Side-chain choices for a minibinder against Dopa 4,5-dioxygenase

How does a helical binder grip a surface made of loops? On Dopa 4,5-dioxygenase, our site mixes tryptophan, methionine and proline with charged side chains and exposed backbone. A binder has to cover the greasy parts while offering the polar groups something in exchange for the water they lose.

The target sequence is: MTATDKQGLETTMDDGYTVESQHPPTDIEQVLEEEIKEYHFHIYFHQKNQKEHKEALELRDAVLRLRRAGAFVAVPLWRVNEWPMGPHPVGSYEIWCPTESFASVFSYLCQHHGSLSVLIHPLTRREGSDHSARSAWIGSPFPLDLSTLPILSKKIPLQYPSLGYGYSSTTTTPSTEERRRAGKELEQLLAQEPEAAPAPST

The starting binder, 80 residues long, is: MTPEQQIRAMMAELKRLFKLLQGAEDPDEYERLKLAVEKSFLGINNFLREHGQSDPKVFAFFPEFDQLLADAWQFIEARD

Predicted complex (target, then binder):
């Protein structure tokens, strides 16, 4: 059974590719408990296009150099797919990225992906949905081959748990009370902004 | 089985599936075999990425696997 929380106001179809909900949840403890903490970036290149292949490998090298320099935690897989593999319909490589570095890696790739397409997907038990309805793209999207993916995995796949990032993080986060206080302060500041939407009172 | 024995068995099964794919004329059988070949590629690729850096006997399978992968996709592309 894959749905962890079915609220009485939601209709959920659990086929691993789509999830339908009429009401986004607003219970802060539920939302934070279910937060996605690890992602893949996949860089695509048409494997017979020498310019794209060179661009893809140079980008991968740049990411590795930036990781070494301390810019972010990004872990390209040591193997590059020179041909279609699994869901990936062209040449590609995978970059594992924990939530702690997501914004930095996303910022870099938005600016420097060149002519290449980048798939961004979460790492959850819902692998089909992760690669489809839950995914995002930098550049032009590709149709993926979902026929080789499991619809639902038994557990979230952990790649580098010893690093202590993402789902393996033990870093202390703000308490519920600290978050409520910060939220009230933010609402007070935003009340002074004539274009900001006010939060609903109930 | 040892990791070398496992990858050897997986490679043998891939070769068997690819030969069957090359001989398939029924479109439904072709598509079924194509999916089986693709799943075999993914399984071997996952095994190689997990074991290939740490076990030289597993790593030694990369050139043959890479060639089979290229041959199979060139065949699939040429078929249609």
């Amino acid at each position: 059974m894959t749905a962890t929380d079915k609220q009485g106001l939601e209709t959920t179809m659990d086929d691993g590719y789509t999830v339908e909900s009429q009401h986004p949840p607003t219970d802060i403890e539920q939302v934070l408990e279910e937060e996605i903490k690890e992602y893949h970036f996949h860089i695509y290149f048409h494997q017979k296009n020498q310019k794209e292949h060179k661009e893809a490998l140079e980008l991968r090298d740049a990411v590795l150099r930036l990781r070494r320099a301390g810019a972010f935690v990004a872990v390209p897989l040591w193997r590059v797919n020179e041909w279609p593999m699994g869901p990936h319909p062209v040449g590609s490589y995978e970059i594992w990225c924990p939530t702690e570095s997501f914004a930095s890696v996303f910022s870099y790739l938005c600016q420097h992906h060149g002519s290449l397409s980048v798939l961004i997907h979460p790492l959850t038990r819902r692998e089909g949905s992760d690669h489809s309805a839950r995914s995002a793209w930098i550049g032009s999207p590709f149709p993926l081959d979902l026929s080789t993916l499991p619809i639902l995995s038994k557990k979230i796949p952990l790649q580098y748990p010893s690093l202590g990032y993402g789902y393996s993080s033990t870093t202390t986060t703000p308490s519920t009370e600290e978050r409520r206080r910060a939220g009230k302060e933010l609402e007070q500041l935003l009340a002074q902004e004539p274009e900001a939407a006010p939060a609903p009172s109930t | 089985m040892t990791p070398e024995q496992q990858i050897r068995a997986m490679m043998a099964e891939l070769k068997r599936l690819f030969k069957l794919l090359q001989g398939a004329e029924d479109p439904d059988e072709y598509e079924r075999l194509k999916l089986a070949v693709e799943k075999s590629f993914l399984g071997i690729n996952n095994f190689l990425r997990e074991h290939g850096q740490s076990d030289p006997k597993v790593f030694a399978f990369f050139p043959e696997f890479d060639q089979l992968l290229a041959d199979a996709w060139q065949f699939i592309e040429a078929r249609d």

All structures and outcomes here come from computation, and none from experiment. Each candidate makes substitutions in the best binder so far, the incumbent, and is compared with it.

We begin with R49N, on the binder's second helix. The arginine lies against target L77, hydrogen-bonds to W78 through backbone and forms a salt bridge with E94. The predicted binding call for R49N is a gain. The asparagine keeps the W78 bond and trades the other contacts for a hydrogen bond to target R79. A neutral amide may suit that positive neighbour better than another arginine does. R49N is carried forward.

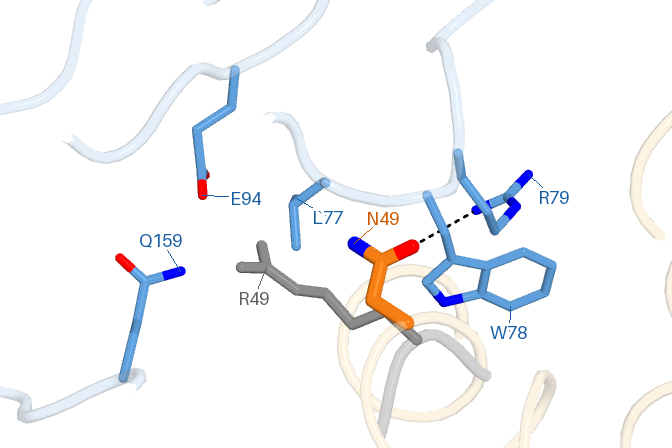
R49N near target L77, W78, R79 and E94, with the old side chain gray, the new one orange and target residues blue. Here and below, any dashes link polar atoms that lie close in one sampled model; a bond that most other predictions lack is treated as absent in the text.

Next is F62D/Q74W, on the third helix. Binder F62 rests on target W78 and R79, while Q74 grazes W83. The pair is likely a major setback. No reliable bound arrangement emerges. Replacing a packed ring with a charge could be costly, but so could the added tryptophan, and we cannot separate them.

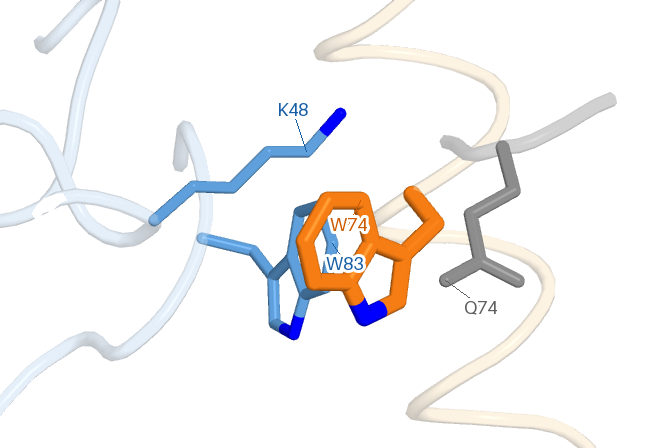
Q74W laid onto the earlier design's pose, beside target K48 and W83.

N49M/Q53Y replaces the asparagine bonded to target W78 and R79, along with a glutamine lying against W78. Introducing both is predicted to lower binding sharply. The methionine contacts L77 and R79 without the asparagine's hydrogen bonds. The tyrosine touches and hydrogen-bonds to W78, but binder F41 loses target M85 and binder F59 loses W78. The larger residues may shift the whole interface.

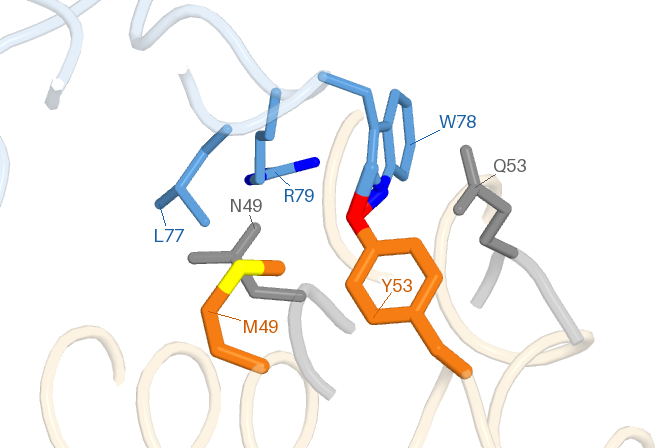
N49M/Q53Y with target L77, W78 and R79.

Now take L69I, where the third-helix leucine contacts target W83 and M85. This binder should bind about as avidly as the incumbent. Isoleucine keeps W83 and lets go of M85, suggesting some freedom of shape here. The leucine stays.

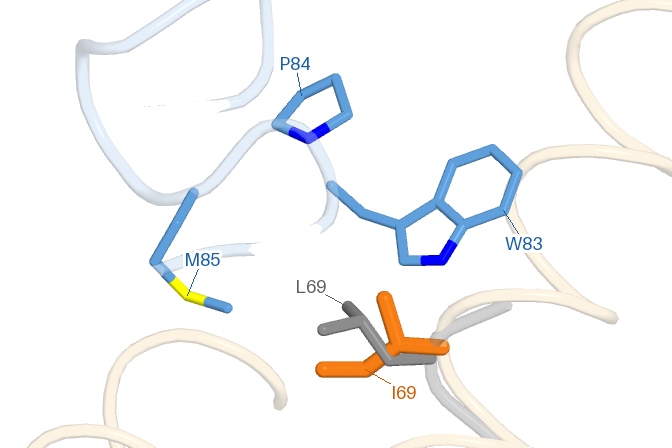
L69I with target W83, P84 and M85.

N49Y changes only the asparagine that bonds to target W78 and R79. The computed call is a large loss of binding. Tyrosine spreads over L77, W78 and R79 and bonds to the R79 backbone, but the W78 hydrogen bond disappears. Taken with arginine and methionine, this suggests that a compact polar residue fits better than a large one.

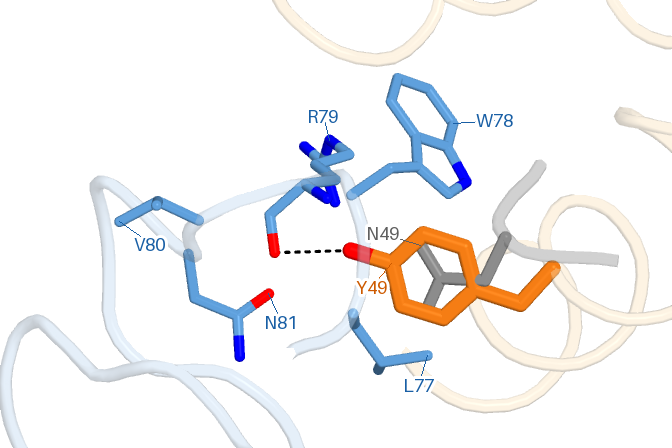
N49Y beside the target stretch from L77 to N81.

With W73F, we alter a third-helix tryptophan that covers target W83 and P84 and hydrogen-bonds to the P84 backbone. W73F is likely a setback. Phenylalanine preserves the packing, and binder L35 picks up target S147, but the new ring has no hydrogen-bond donor. That missing bond probably accounts for the cost.

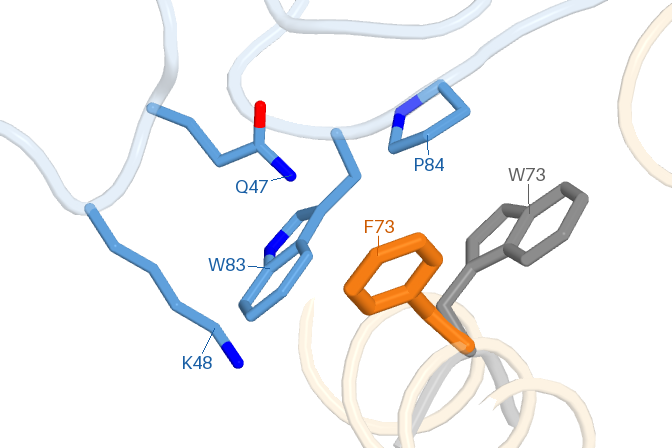
W73F with target Q47, K48, W83 and P84.

N45L replaces a second-helix asparagine that, in the incumbent, hydrogen-bonds to target R79 and N81 and leans on M85. Introducing it is expected to lower binding greatly. The candidate has no dependable placement on the target. Leucine is similar in size but cannot replace the amide's bonds, so polarity seems to matter here.

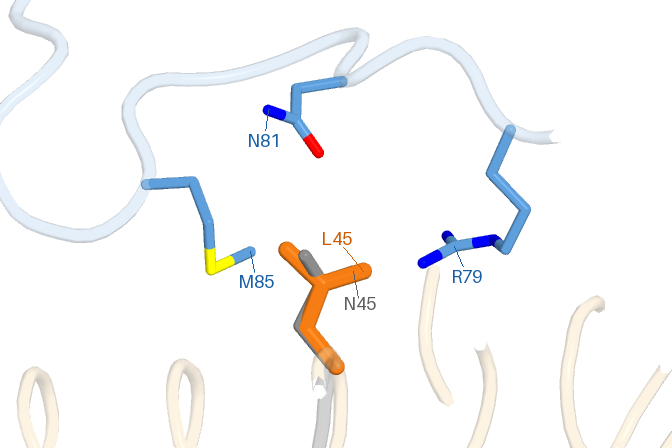
N45L superimposed on the earlier design's pose, near target R79, N81 and M85.

L69H returns us to the leucine against target W83 and M85. The histidine version should hold the target about as tightly as the incumbent. It keeps that packing and adds a hydrogen bond to the P84 backbone, while binder K39 loses target T148. The new bond may merely repay the cost of taking a polar ring out of water. We keep the incumbent.

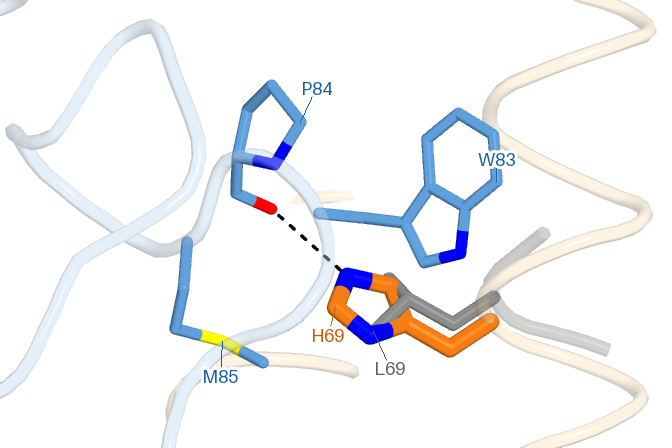
L69H with target W83, P84 and M85.

Consider A70W, at a third-helix alanine that sits against target W83. The predicted call is a heavy loss of binding. No trustworthy complex is found. Presumably the methyl group lets the helix approach W83 closely, leaving too little room for an indole.

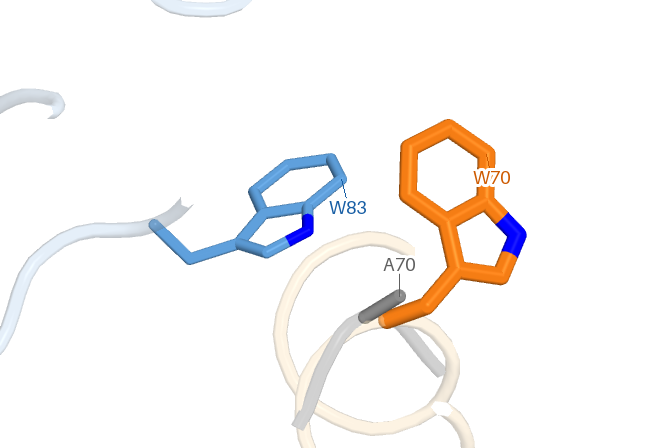
A70W placed on the earlier design's pose, next to target W83.

F41L/L69I combines a substitution on each contacting helix. Binder F41 touches target M85, and L69 touches W83 and M85. The pair is likely an improvement. The new residues retain those partners, and binder L35 gains target S147. These aliphatic side chains may fit around the methionine more comfortably. Since L69I alone was neutral, the benefit could come from F41L or from the combination. Both join R49N in the incumbent.

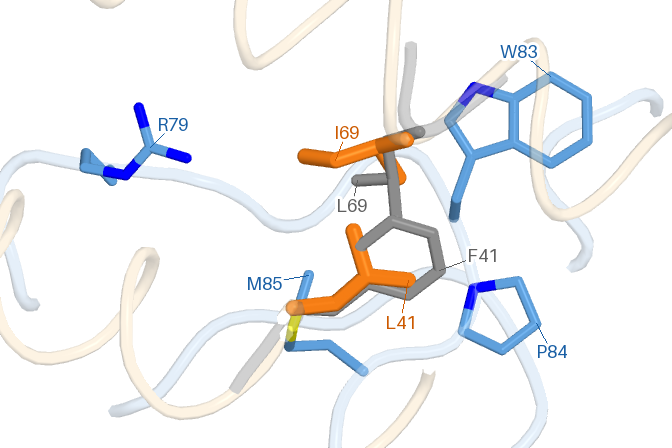
F41L/L69I with target R79, W83, P84 and M85.

L41V/F65W changes that new leucine on target M85 and a third-helix phenylalanine that only brushes R79. Introducing them is predicted to weaken binding severely. The bound geometry becomes uncertain. Valine may fall short of the methionine, or tryptophan may crowd its surroundings, and this candidate cannot tell us which.

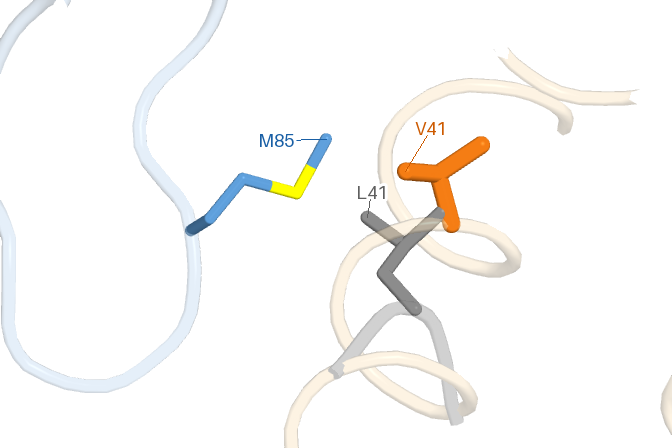
L41V beside target M85.

W73Y revisits the tryptophan that lies over target W83 and P84 and bonds to the P84 backbone. This binder should bind less avidly than the incumbent. Tyrosine keeps only the packing against P84. Like phenylalanine, it misses the backbone bond, suggesting that the donor must sit where the indole puts it.

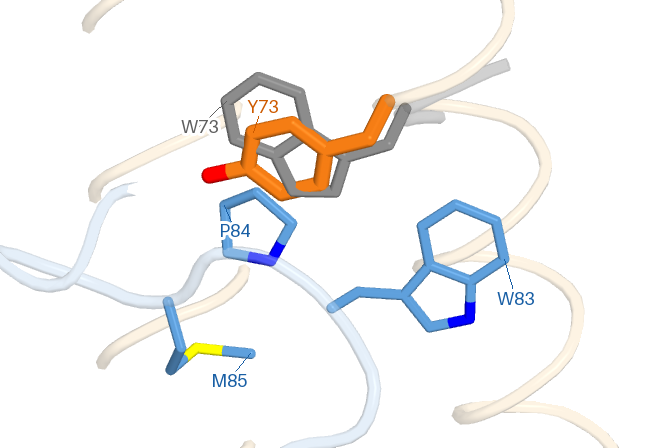
W73Y with target W83, P84 and M85.

In L41D, aspartate replaces the binder leucine resting on target M85. The modelled binding call is a large loss. The binder cannot be placed with confidence. A carboxylate is expensive to strip of water, and a methionine probably offers it little in return.

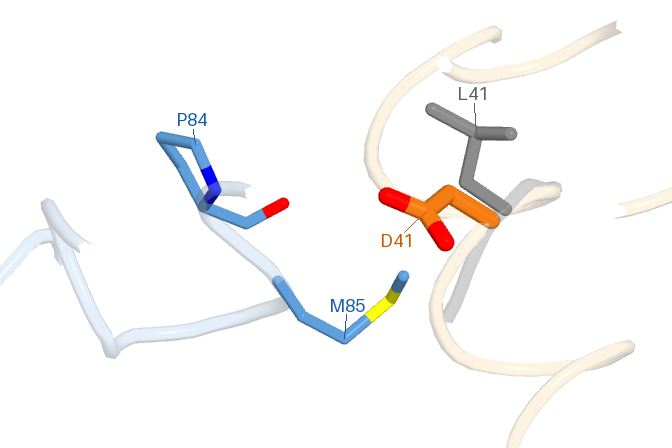
L41D overlaid on the earlier design's pose, near target P84 and M85.

Now Q53Y comes alone, at the second-helix glutamine touching target W78. It is likely a setback. Tyrosine still meets W78, but binder N45 loses its bond to target N81, and binder N49 and F59 lose their respective bond and packing with W78. F59 also lost that contact with N49M/Q53Y, so the ring may be displacing its neighbours.

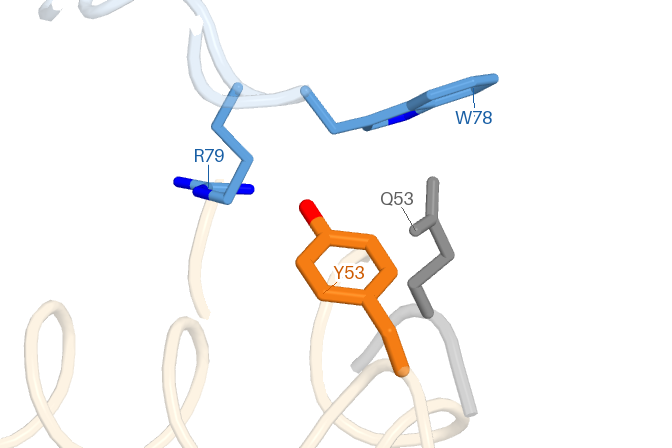
Q53Y with target W78 and R79.

L48F changes a second-helix leucine in only glancing contact with target W78 and R79. Introducing it is expected to reduce binding drastically. No convincing bound structure results, so contacts cannot explain the loss. Perhaps the ring crowds the target loop or disturbs the binder's own helix packing.

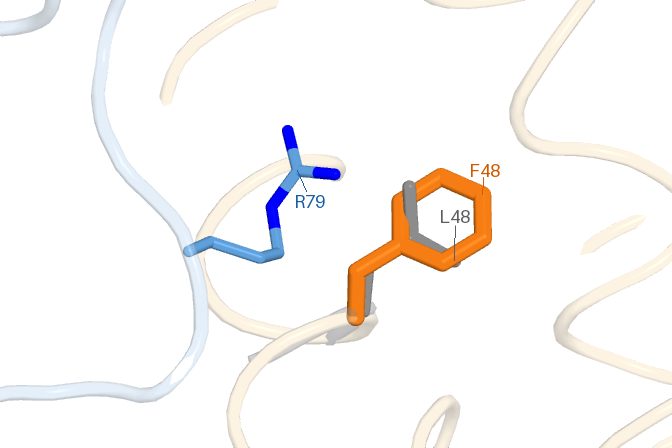
L48F set onto the earlier design's pose, beside target R79.

Q53L puts leucine in place of the glutamine against target W78. This candidate should bind roughly as avidly as the incumbent. Leucine maintains the W78 contact, while binder L35 slips off target S147. The amide appears dispensable, and the trouble with tyrosine was more plausibly its bulk. Glutamine stays.

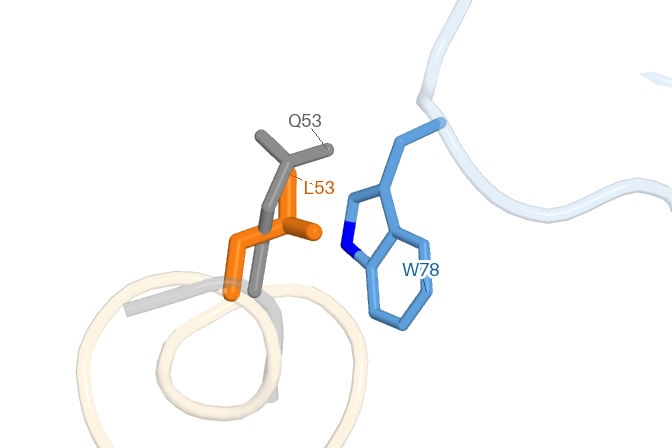
Q53L beside target W78.

F62V replaces a phenylalanine that, in this incumbent, lies against target R79. F62V is likely an improvement. Valine only skims W78 and R79, but binder L48 gains a backbone hydrogen bond with W78 and binder N49 reaches L77, although binder L35 loses S147. A smaller nonpolar residue may let the second helix settle against the loop. F62V is kept.

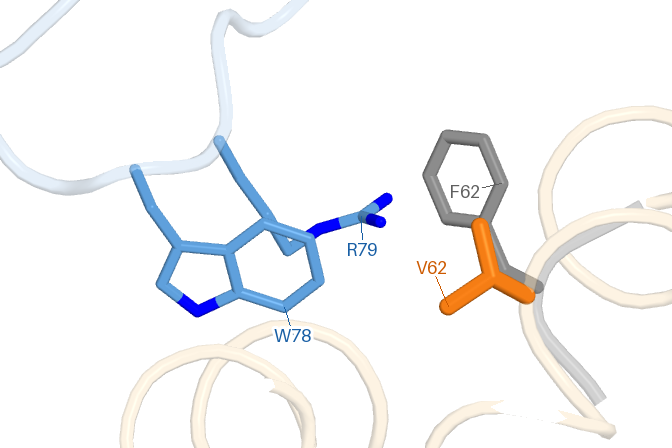
F62V with target W78 and R79.

The best design overall therefore carries F41L/R49N/F62V/L69I. It is predicted to bind far better than the start, and its interface is modelled with confidence.

Its sequence is: MTPEQQIRAMMAELKRLFKLLQGAEDPDEYERLKLAVEKSLLGINNFLNEHGQSDPKVFAFVPEFDQLIADAWQFIEARD

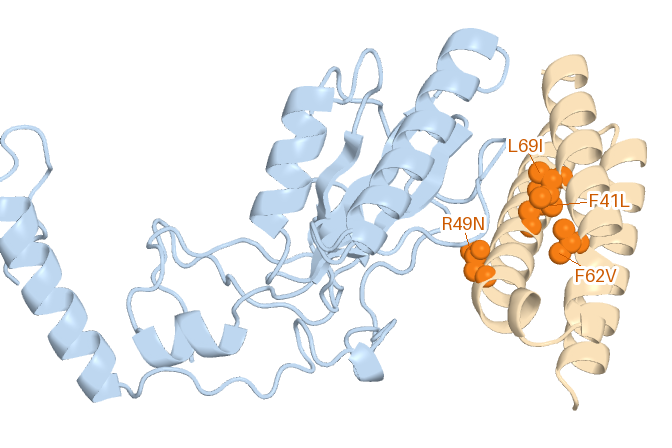
The whole final complex, with the target pale blue, the binder pale orange and side chains that differ from the start as orange spheres.

So what does this target want? Around its W83, P84 and M85, the predictions favor a fitted nonpolar surface: binder L41 paired with I69, a small alanine at 70, and tryptophan at 73 to combine packing with a bond to the target backbone. Position 69 also tolerates leucine or histidine. Along target W78, R79 and N81, they favor short hydrogen-bonding amides at binder 45 and 49, with leucine at 48, a small valine at 62, and glutamine or leucine at 53.

The modelled interface also includes binder L42 against target M85 and G86, binder F59 against W78, and salt bridges from binder D66 to R79 and binder E77 to K48, though no candidate tests these.

The predictions argue against a negative charge at binder 41, against trading away the hydrogen bonds at 45 or 73, and against aromatic rings at 48, 49, 53 or 70. On these loops, they favor well-placed hydrogen bonds and side chains small enough to let the helices come close.